# Reading an antibody interface with a hemerythrin domain protein

The target, a hemerythrin domain-containing protein from a Fulvivirga species: MRRHPSLIPLSRFHRSILFVALMVKKNAPAIQGYPTLLEDKTAYAFDFYNEKLKKHFEVEQQILFPQIAGKDQALDELIREMVQERVHLDNLFMKLQSRNVSEKQLNHLGNTLEKHIRKEERIFFQKIQQVFTSEELDQLKL

The starting antibody Fv, heavy and light variable domains: VH: QVQLQESGAEVMKPGASVKISCKATGYIFIFYDAEWMKQRPGGGLEYIGEILYLLVLTYYNEKFKGKATFTADTSSNTAYMQLSSLTSEDSAVYYCARKLMMNSYWGQGTTLTVSS VL: DIELTQSPATLSVTPGDSVSLSCRASQSVRNNLHWYQQKSHEPPRLLIKYTNRLGSGIPSRFSGSGSGTDFTLSINSVETEDFGMYFCGQDYGSVYTFGGGTKLEIK

This is the structural model for those sequences.
């Protein structure tokens, strides 16, 4: 899969998001320095959301999306879908604040986050690259 | 402990191809991203590109498109860089590196000599 | 590509001296500027990440400062093991780039 240089920094952060999503699932690998117990995974996911992920979503929605909106009907529908999926993700993450979540709930969050990020890379970013010329993408301000 | 072990030094003729390996230990295979760098005598470092394995994505510095190709073998925890159509300008030390967890872990380097 | 210019090219000092190394970017890299040490026949080692955060296992005599286009690596009271090459590198742009290096050598 090819990625335009202007989108590469976002894709690099999406890898970090995928790592977190995989580490909070029930079948997560055991890696030294990363959580294995449900309570520790819950704290890890909630801290990542508040410290990094919310900011990333804000940058995309406030800075990226306005620059690409309005040129293509299918792309505009994808923008709307991405925003709605993030409302759902925000709700799932906010449930972690209580620290009273099941392994099934946390695994669902991990799967939902992974699916969202893979859709962003495989469908949404690919569509942006199809709609916009390389020169137009060079002008993105992020 | 994370370790990146690169393949041994290579002496090649112009026009040949070479495949440099980078074996990771202390990692889980699904997180096998790798960055590749070139260092000529005199110390300058150049970014060749990277494989973002989790995303199924490769990115090449435009200078190295067509020269370098990245692959990975999940069964052996090994990333590869192939350099094609070798010239004397390709003589350098080649490093693989990893930026998981905000740390830079580097292989020991692979010295490539292309005799003209 | 974002060009990184390091100065001076060579810095000769006596152990115990305090020094500063400069790195200038051709355009803003925000705080995405990292410092590496490279000793002879070794790979680079990360010293400072994101302008001012110490890498793992790095002595506190190393520090970083700056932002945007102008960055400084400081070594307080140079030790004999500190001699070698120092590179800045940026990962803000799509193409990572490195400075030409500063050689820290014994006077």
């Amino acid at each position: 899969m090819r990625r335009h240089p202007s989108l590469i920094p976002l894709s690099r952060f999406h890898r970090s998001i995928l790592f977190v999503a995989l580490m909070v699932k029930k079948n997560a690998p055991a890696i030294q320095g990363y959580p294995t117990l449900l309570e520790d995974k819950t704290a890890y996911a909630f801290d990542f959301y508040n410290e990094k992920l919310k900011k990333h979503f804000e940058v995309e929605q406030q800075i990226l999306f306005p620059q690409i909106a309005g040129k293509d009907q299918a792309l505009d529908e994808l923008i709307r879908e991405m925003v709605q999926e993030r409302v759902h993700l925000d709700n799932l993450f906010m449930k972690l604040q209580s620290r009273n979540v099941s392994e099934k709930q946390l695994n669902h969050l991990g799967n939902t986050l992974e699916k969202h990020i893979r859709k962003e890379e495989r469908i949404f970013f690919q569509k942006i690259q199809q709609v916009f010329t390389s020169e137009e993408l060079d002008q993105l301000k992020l | 402990q994370v370790q990146l072990q690169e393949s041994g030094a290579e002496v090649m003729k112009p026009g040949a191809s070479v495949k440099i390996s980078c074996k990771a230990t202390g990692y889980i295979f699904i997180f096998y991203d790798a960055e590749w760098m070139k260092q000529r005598p005199g110390g300058g470092l150049e970014y060749i590109g990277e494989i973002l394995y989790l995303l199924v994505l490769t990115y090449y510095n435009e200078k190295f498109k067509g020269k370098a190709t990245f692959t990975a073998d999940t069964s052996s925890n090994t990333a590869y860089m192939q350099l094609s159509s070798l010239t004397s300008e390709d003589s350098a030390v080649y490093y693989c590196a990893r930026k998981l967890m905000m740390n830079s872990y580097w292989g020991q380097g692979t010295t490539l000599t292309v005799s003209s | 590509d974002i060009e990184l210019t390091q100065s001076p090219a060579t810095l000769s000092v006596t152990p115990g001296d305090s020094v500063s190394l400069s790195c200038r970017a051709s355009q803003s890299v925000r705080n995405n500027l990292h410092w590496y040490q490279q000793k002879s026949h070794e790979p680079p080692r990360l010293l400072i990440k994101y302008t001012n955060r110490l890498g793992s296992g790095i002595p506190s005599r190393f520090s970083g400062s700056g932002s945007g286009t102008d960055f400084t690596l400081s070594i307080n009271s140079v030790e004999t093991e500190d001699f070698g090459m120092y590179f800045c590198g940026q990962d803000y742009g799509s193409v990572y780039t490195f400075g030409g290096g500063t050689k820290l050598e014994i006077k």

The site combines a helical face of the target, carrying Arg12, Arg15 and Phe19, with its N-terminus and the loop around Pro29 and Ile31. Heavy CDR-H1 and CDR-H2 cover much of it, while light CDR-L3 meets target Arg12. Numbering runs sequentially along each chain, not by an antibody scheme.

All structures and binding outcomes here are computed, not measured. Each mutant is built on and compared with the incumbent, the best design so far.

## 1. Light S94W

Problem: Light Ser94, in CDR-L3, rests against target Pro5 and makes a backbone hydrogen bond to target Arg12. What does tryptophan do here?

Solution: The modelled interaction gets much weaker, and the mutant has no reliable placement. The indole is probably too large for this corner.

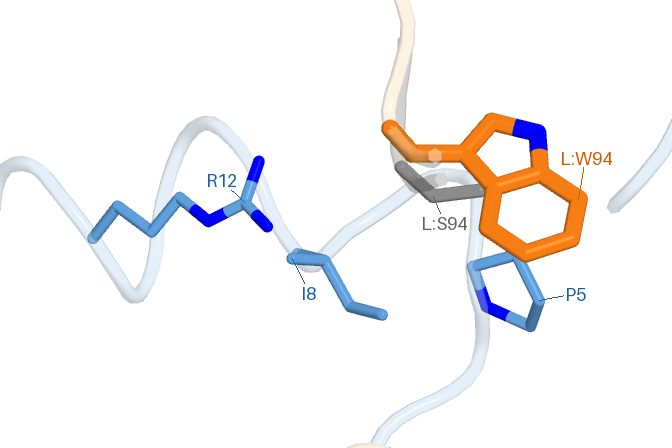
Light S94W near target Pro5, Ile8 and Arg12, with the old side chain gray, the new one orange and target residues blue. In every panel, a dashed line is a polar contact in that particular model; the text follows the consensus of the predictions, so the two can differ.

## 2. Light D91Q

Problem: Light Asp91, also in CDR-L3, only grazes target Arg12. Does replacing it with neutral glutamine matter?

Solution: The substitution is predicted to diminish binding greatly, leaving the complex uncertain. So slight a contact hardly explains this, though the charge may attract the arginine or support the loop.

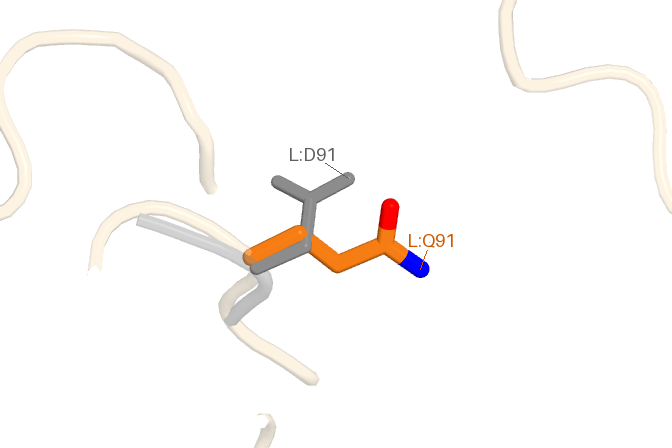
Light D91Q laid onto the earlier design's pose, with no target residue close enough to draw.

## 3. Light S94A

Problem: Light Ser94 still lies beside target Pro5, its backbone bonded to target Arg12. What follows from removing its hydroxyl?

Solution: Alanine is predicted to boost binding, and this mutant becomes the incumbent. It keeps both contacts and adds target Ile8. Elsewhere, heavy Leu100 gains target Tyr34, and heavy Asp33 loses its close packing with target Arg15. A methyl plausibly suits the nonpolar corner without tryptophan's crowding.

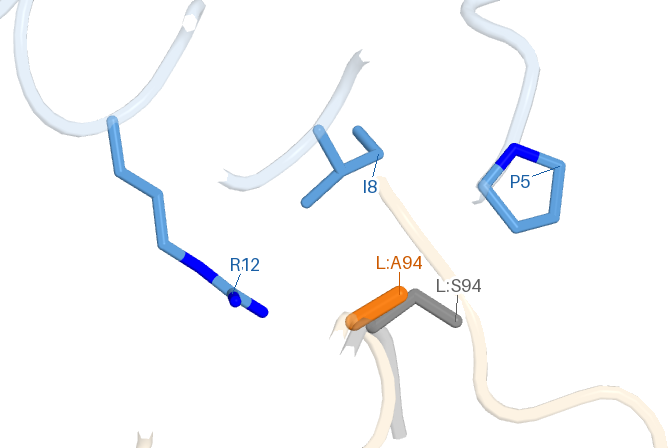
Light S94A with target Pro5, Ile8 and Arg12.

## 4. Heavy L57Q

Problem: Heavy Leu57, in CDR-H2, lies along target Met1, Arg2 and Arg3. How does glutamine compare?

Solution: Predicted binding drops sharply, and no dependable pose emerges. Leucine likely fits against methionine and the arginines' hydrocarbon stems in a way a polar amide cannot.

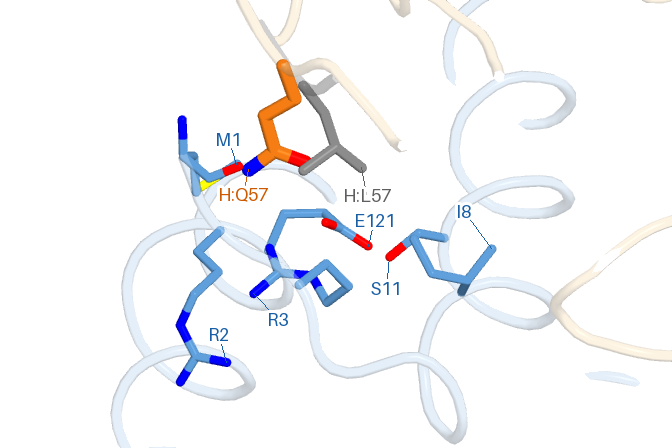
Heavy L57Q laid onto the earlier design's pose, near target Met1, Arg2 and Arg3.

## 5. Heavy E50Y

Problem: Heavy Glu50, in CDR-H2, forms a salt bridge with target Arg12. What happens when an aromatic ring takes its place?

Solution: The modelled interaction becomes far weaker, with no trustworthy arrangement of the partners. Tyrosine removes the countercharge and may also crowd the arginine.

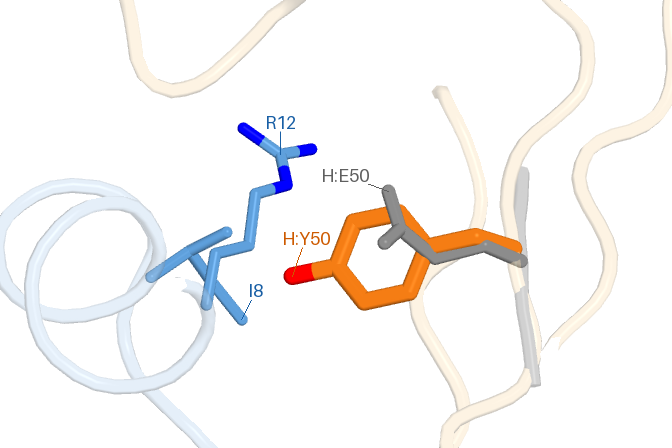
Heavy E50Y laid onto the earlier design's pose, beside target Ile8 and Arg12.

## 6. Heavy Y32F and L57Q

Problem: Heavy Tyr32, in CDR-H1, has no steady target contact, while heavy Leu57 covers target Met1, Arg2 and Arg3. How do these substitutions fare together?

Solution: The pair is predicted to diminish binding severely, and the docking is unresolved. L57Q does as much alone, so this says little about Y32F.

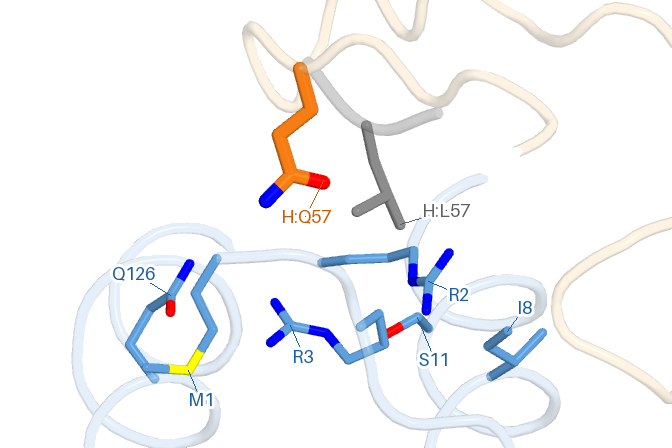
Heavy L57Q with target Met1, Arg2, Arg3, Ile8 and Ser11.

## 7. Heavy Y27W

Problem: Heavy Tyr27, in CDR-H1, just brushes target Ile31. What does a larger ring change?

Solution: Predicted binding is about the same, so the incumbent stays. Tryptophan finds no lasting contact, and light Arg30 loses a hydrogen bond to the backbone of target Leu142. Both spots seem peripheral.

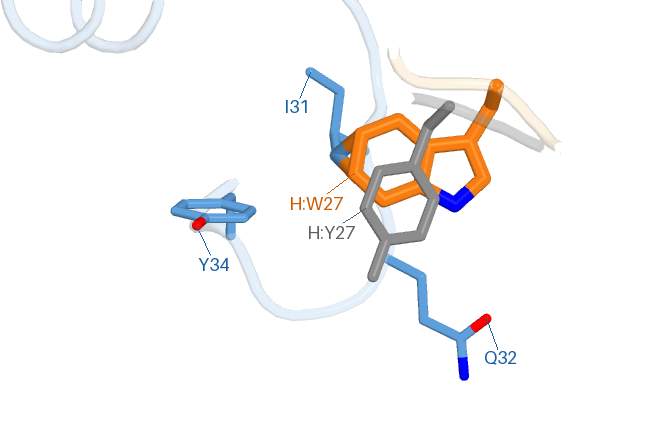
Heavy Y27W near target Ile31, Gln32 and Tyr34.

## 8. Heavy I28P and Y32F

Problem: In the incumbent, neither heavy Ile28 nor heavy Tyr32 touches the target consistently. What do proline and phenylalanine do to CDR-H1?

Solution: The modelled interaction gets stronger, and both substitutions carry forward. Heavy Pro28 meets target Ile31 and heavy Phe31 gains target Met23, while heavy Phe32 has no steady contact. Heavy Met101 leaves target Ser16, and the bond from light Arg30 to target Leu142 disappears. Proline may stiffen the loop in a useful shape, but neither substitution can be credited alone.

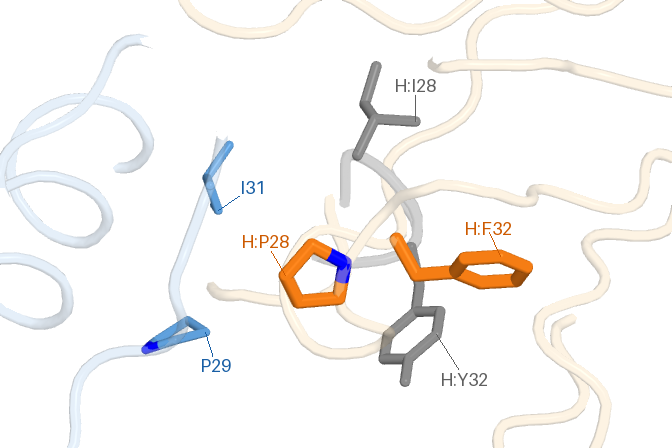
Heavy I28P and Y32F near target Pro29 and Ile31, with the old binder laid onto the new pose.

## 9. Heavy F31N

Problem: Heavy Phe31, in CDR-H1, nestles among target Phe19, Leu22, Met23, Pro29 and Ile31. How does asparagine fare there?

Solution: It is predicted to diminish binding greatly. Asparagine contacts only target Arg15, apparently too small and polar to cover the hydrophobic patch.

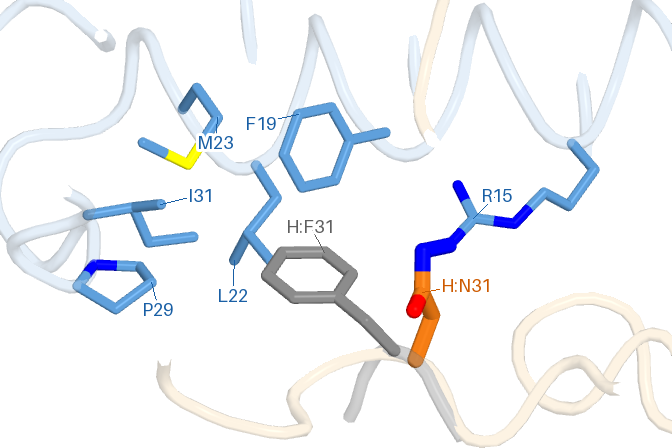
Heavy F31N with target Arg15, Phe19, Leu22, Met23, Pro29 and Ile31.

## 10. Heavy L54W and light G93E

Problem: Heavy Leu54, in CDR-H2, touches target Arg15, Leu18 and Leu22, and its backbone bonds to target Arg118. The backbone of light Gly93 bonds to target Arg12. What comes of enlarging both?

Solution: The modelled interaction gets much weaker. Both backbone bonds survive, but tryptophan now leans on target Leu18 and Arg118, and light Glu93 adds no salt bridge. Heavy Phe31 loses target Met23 and Pro29, heavy Leu52 loses target Arg12, and heavy Met101 gains target Ser16, Val20 and Phe48. The binder seems to shift, and either substitution could be responsible.

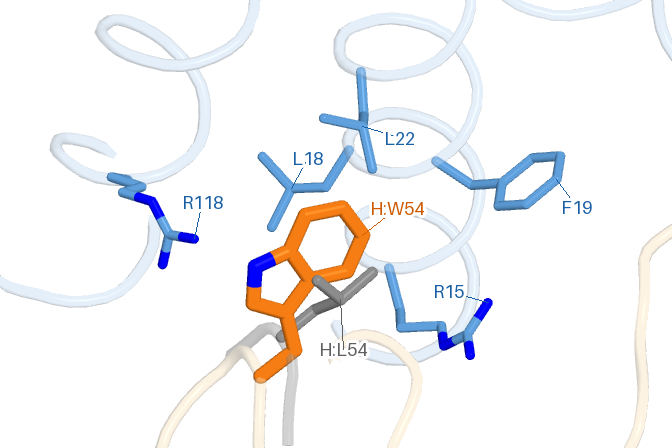
Heavy L54W with target Arg15, Leu18, Leu22 and Arg118.

## 11. Heavy D33N

Problem: Heavy Asp33, in CDR-H1, sits against target Arg15 in a salt bridge. What is the effect of a similar shape without the charge?

Solution: Asparagine is predicted to diminish binding. It scarcely reaches the arginine, and heavy Met101 loses target Tyr34. The charge is probably what holds this pair together.

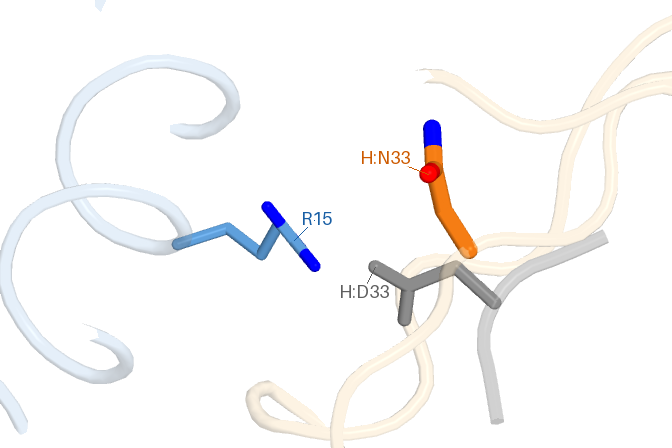
Heavy D33N beside target Arg15.

## 12. Heavy L57F

Problem: Heavy Leu57 lines target Met1, Arg2 and Arg3. What about a bigger residue that remains nonpolar?

Solution: Predicted binding falls steeply. Phenylalanine keeps target Met1 but trades the arginines for target Ile8 and Ser11. Heavy Leu52, Tyr59 and Met101 lose target Arg12, Pro5 and Tyr34, respectively. Taken with the glutamine result, this suggests that leucine's shape matters as well as its hydrophobicity.

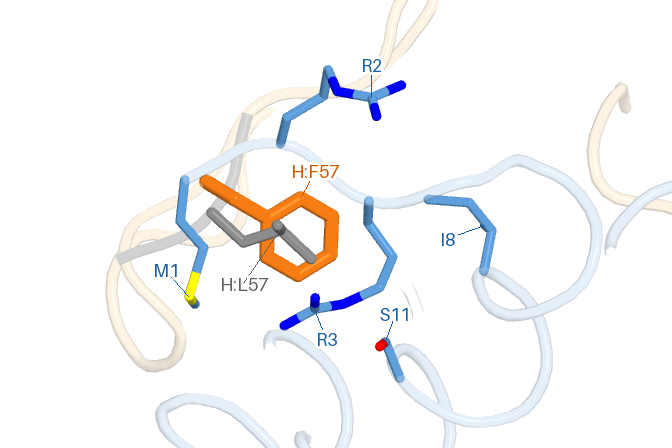
Heavy L57F with target Met1, Arg2, Arg3, Ile8 and Ser11.

## 13. Heavy F31Q

Problem: Heavy Phe31 covers the target's patch of Phe19, Leu22, Met23, Pro29 and Ile31. How does glutamine, longer than asparagine, behave?

Solution: The modelled interaction ends up far weaker. Glutamine turns to target Arg15, hydrogen bonding through both side chain and backbone, while heavy Leu52 loses target Arg12. These bonds evidently cannot replace the buried ring.

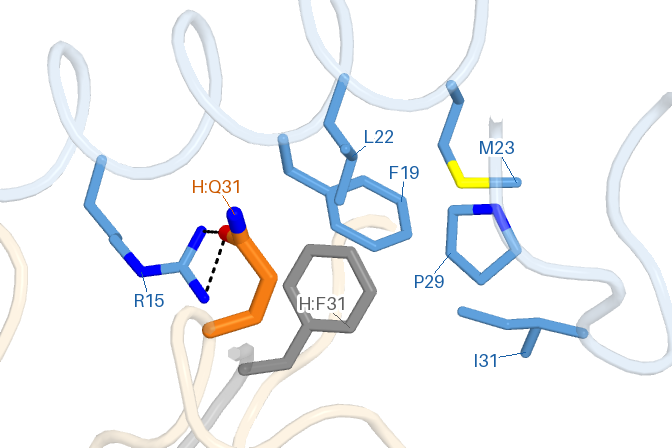
Heavy F31Q with target Arg15, Phe19, Leu22, Met23, Pro29 and Ile31.

## 14. Heavy L55F

Problem: Heavy Leu55, in CDR-H2, fits against target Ser11, Arg15 and Glu121. What does phenylalanine make of this space?

Solution: It is predicted to diminish binding heavily. The ring gives up target Ser11 for His14 and Leu18. Heavy Phe31 slips from target Met23 and Pro29 toward Leu18, heavy Leu52 loses target Arg12, and heavy Met101 gains target Ser16 and Val20. The extra bulk likely displaces the binder, at a cost the new contacts do not repay.

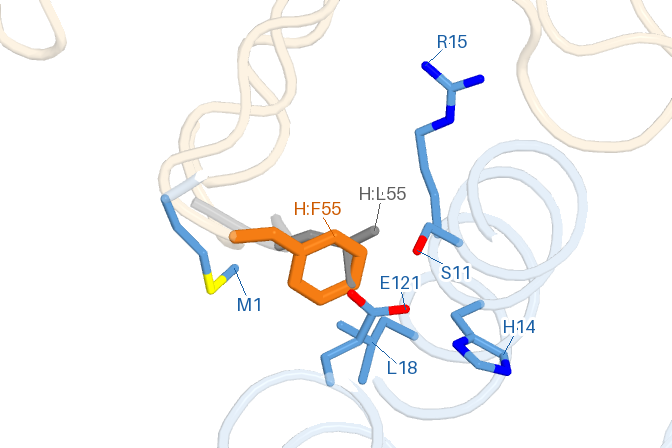
Heavy L55F with target Ser11, His14, Arg15, Leu18 and Glu121.

## 15. Heavy E50V

Problem: Heavy Glu50 pairs its charge with target Arg12. What happens with a small nonpolar replacement?

Solution: The modelled interaction gets weaker, though less drastically than with tyrosine. Valine makes only glancing contact with the arginine, and heavy Met101 loses target Tyr34. Both mutants remove the salt bridge, and tyrosine's bulk may explain its greater cost.

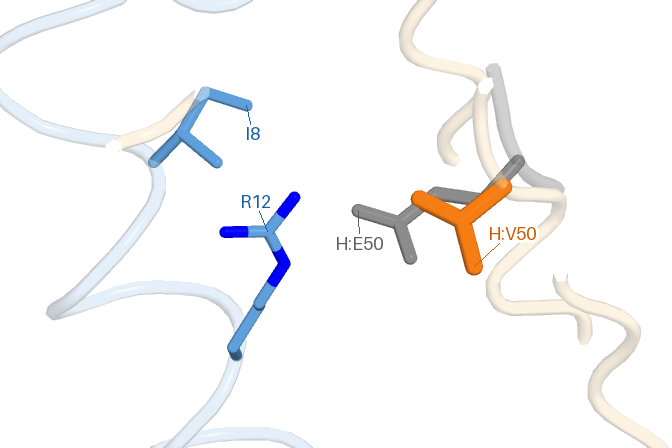
Heavy E50V with target Ile8 and Arg12.

## 16. Heavy V56D

Problem: Heavy Val56, in CDR-H2, shares a backbone-to-backbone hydrogen bond with target Met1. What does aspartate do here?

Solution: It is predicted to boost binding and joins the incumbent. The contacts do not explain why: aspartate only skims target Met1, and heavy Met101 loses target Tyr34. Longer-range attraction to the target's arginine-rich N-terminus is one possibility.

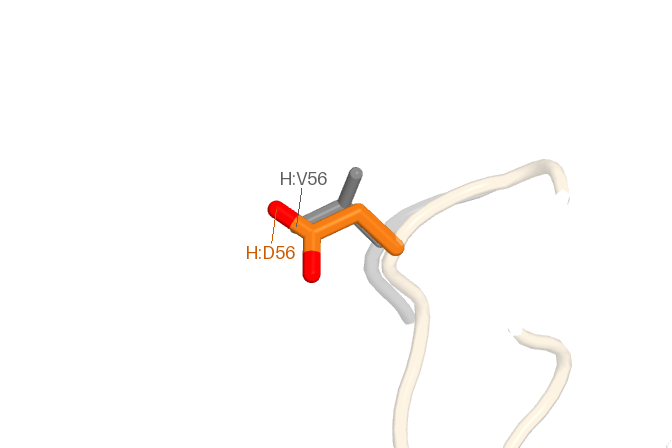
Heavy V56D, with no target residue close enough to draw.

## 17. Light T51A

Problem: Light Thr51, in CDR-L2, makes no regular contact with the target. Does trimming it to alanine matter?

Solution: The modelled interaction is essentially unchanged, and the incumbent stands. Alanine makes no steady contact either, as suits a position outside the interface.

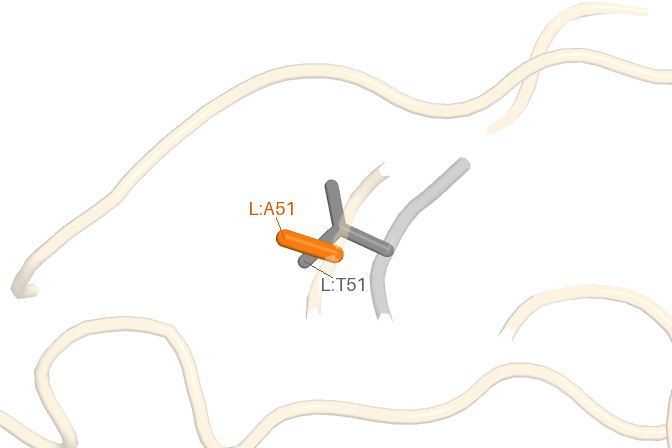
Light T51A, with no target residue near enough to show.

## The resulting design

The best design carries light S94A and heavy I28P, Y32F and V56D. Its predicted binding is far stronger than that of the start, and its interface is modelled with confidence. In this model, heavy Phe32 also touches target Phe19 and Ile31.

Its sequences: VH: QVQLQESGAEVMKPGASVKISCKATGYPFIFFDAEWMKQRPGGGLEYIGEILYLLDLTYYNEKFKGKATFTADTSSNTAYMQLSSLTSEDSAVYYCARKLMMNSYWGQGTTLTVSS VL: DIELTQSPATLSVTPGDSVSLSCRASQSVRNNLHWYQQKSHEPPRLLIKYTNRLGSGIPSRFSGSGSGTDFTLSINSVETEDFGMYFCGQDYGAVYTFGGGTKLEIK

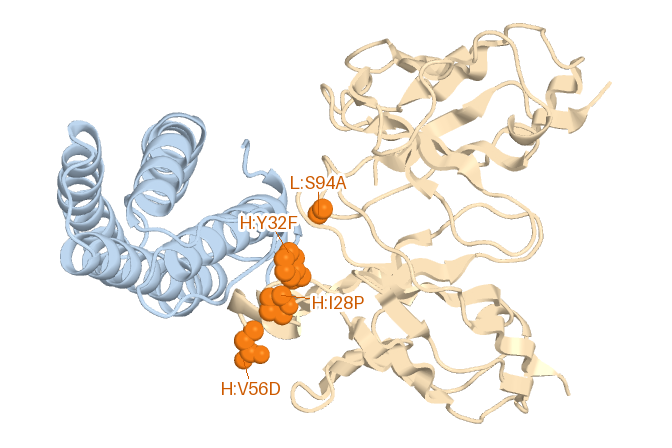
The whole final complex, with the target pale blue, the binder pale orange and side chains that differ from the start as orange spheres.

## What this target wants

The predictions favor acidic partners for the target's helical arginines: heavy Glu50 for Arg12 and heavy Asp33 for Arg15. Heavy Tyr47, light Tyr96 and the backbone of light Gly93 and Ala94 also hydrogen bond to target Arg12. Light Asp91 is worth keeping despite its faint contact.

They also favor well-fitted nonpolar side chains: an aromatic ring at heavy 31 over the patch around target Phe19, leucines at heavy 55 and 57, and a small alanine at light 94 beside target Pro5 and Ile8. Heavy Pro28 and Phe32 are supported as a pair, and heavy Asp56 helps for uncertain reasons.

The modelled results argue against neutralizing the acids near target Arg12 and Arg15, putting amides at heavy 31 or 57, and forcing large rings into heavy 55, heavy 57 or light 94.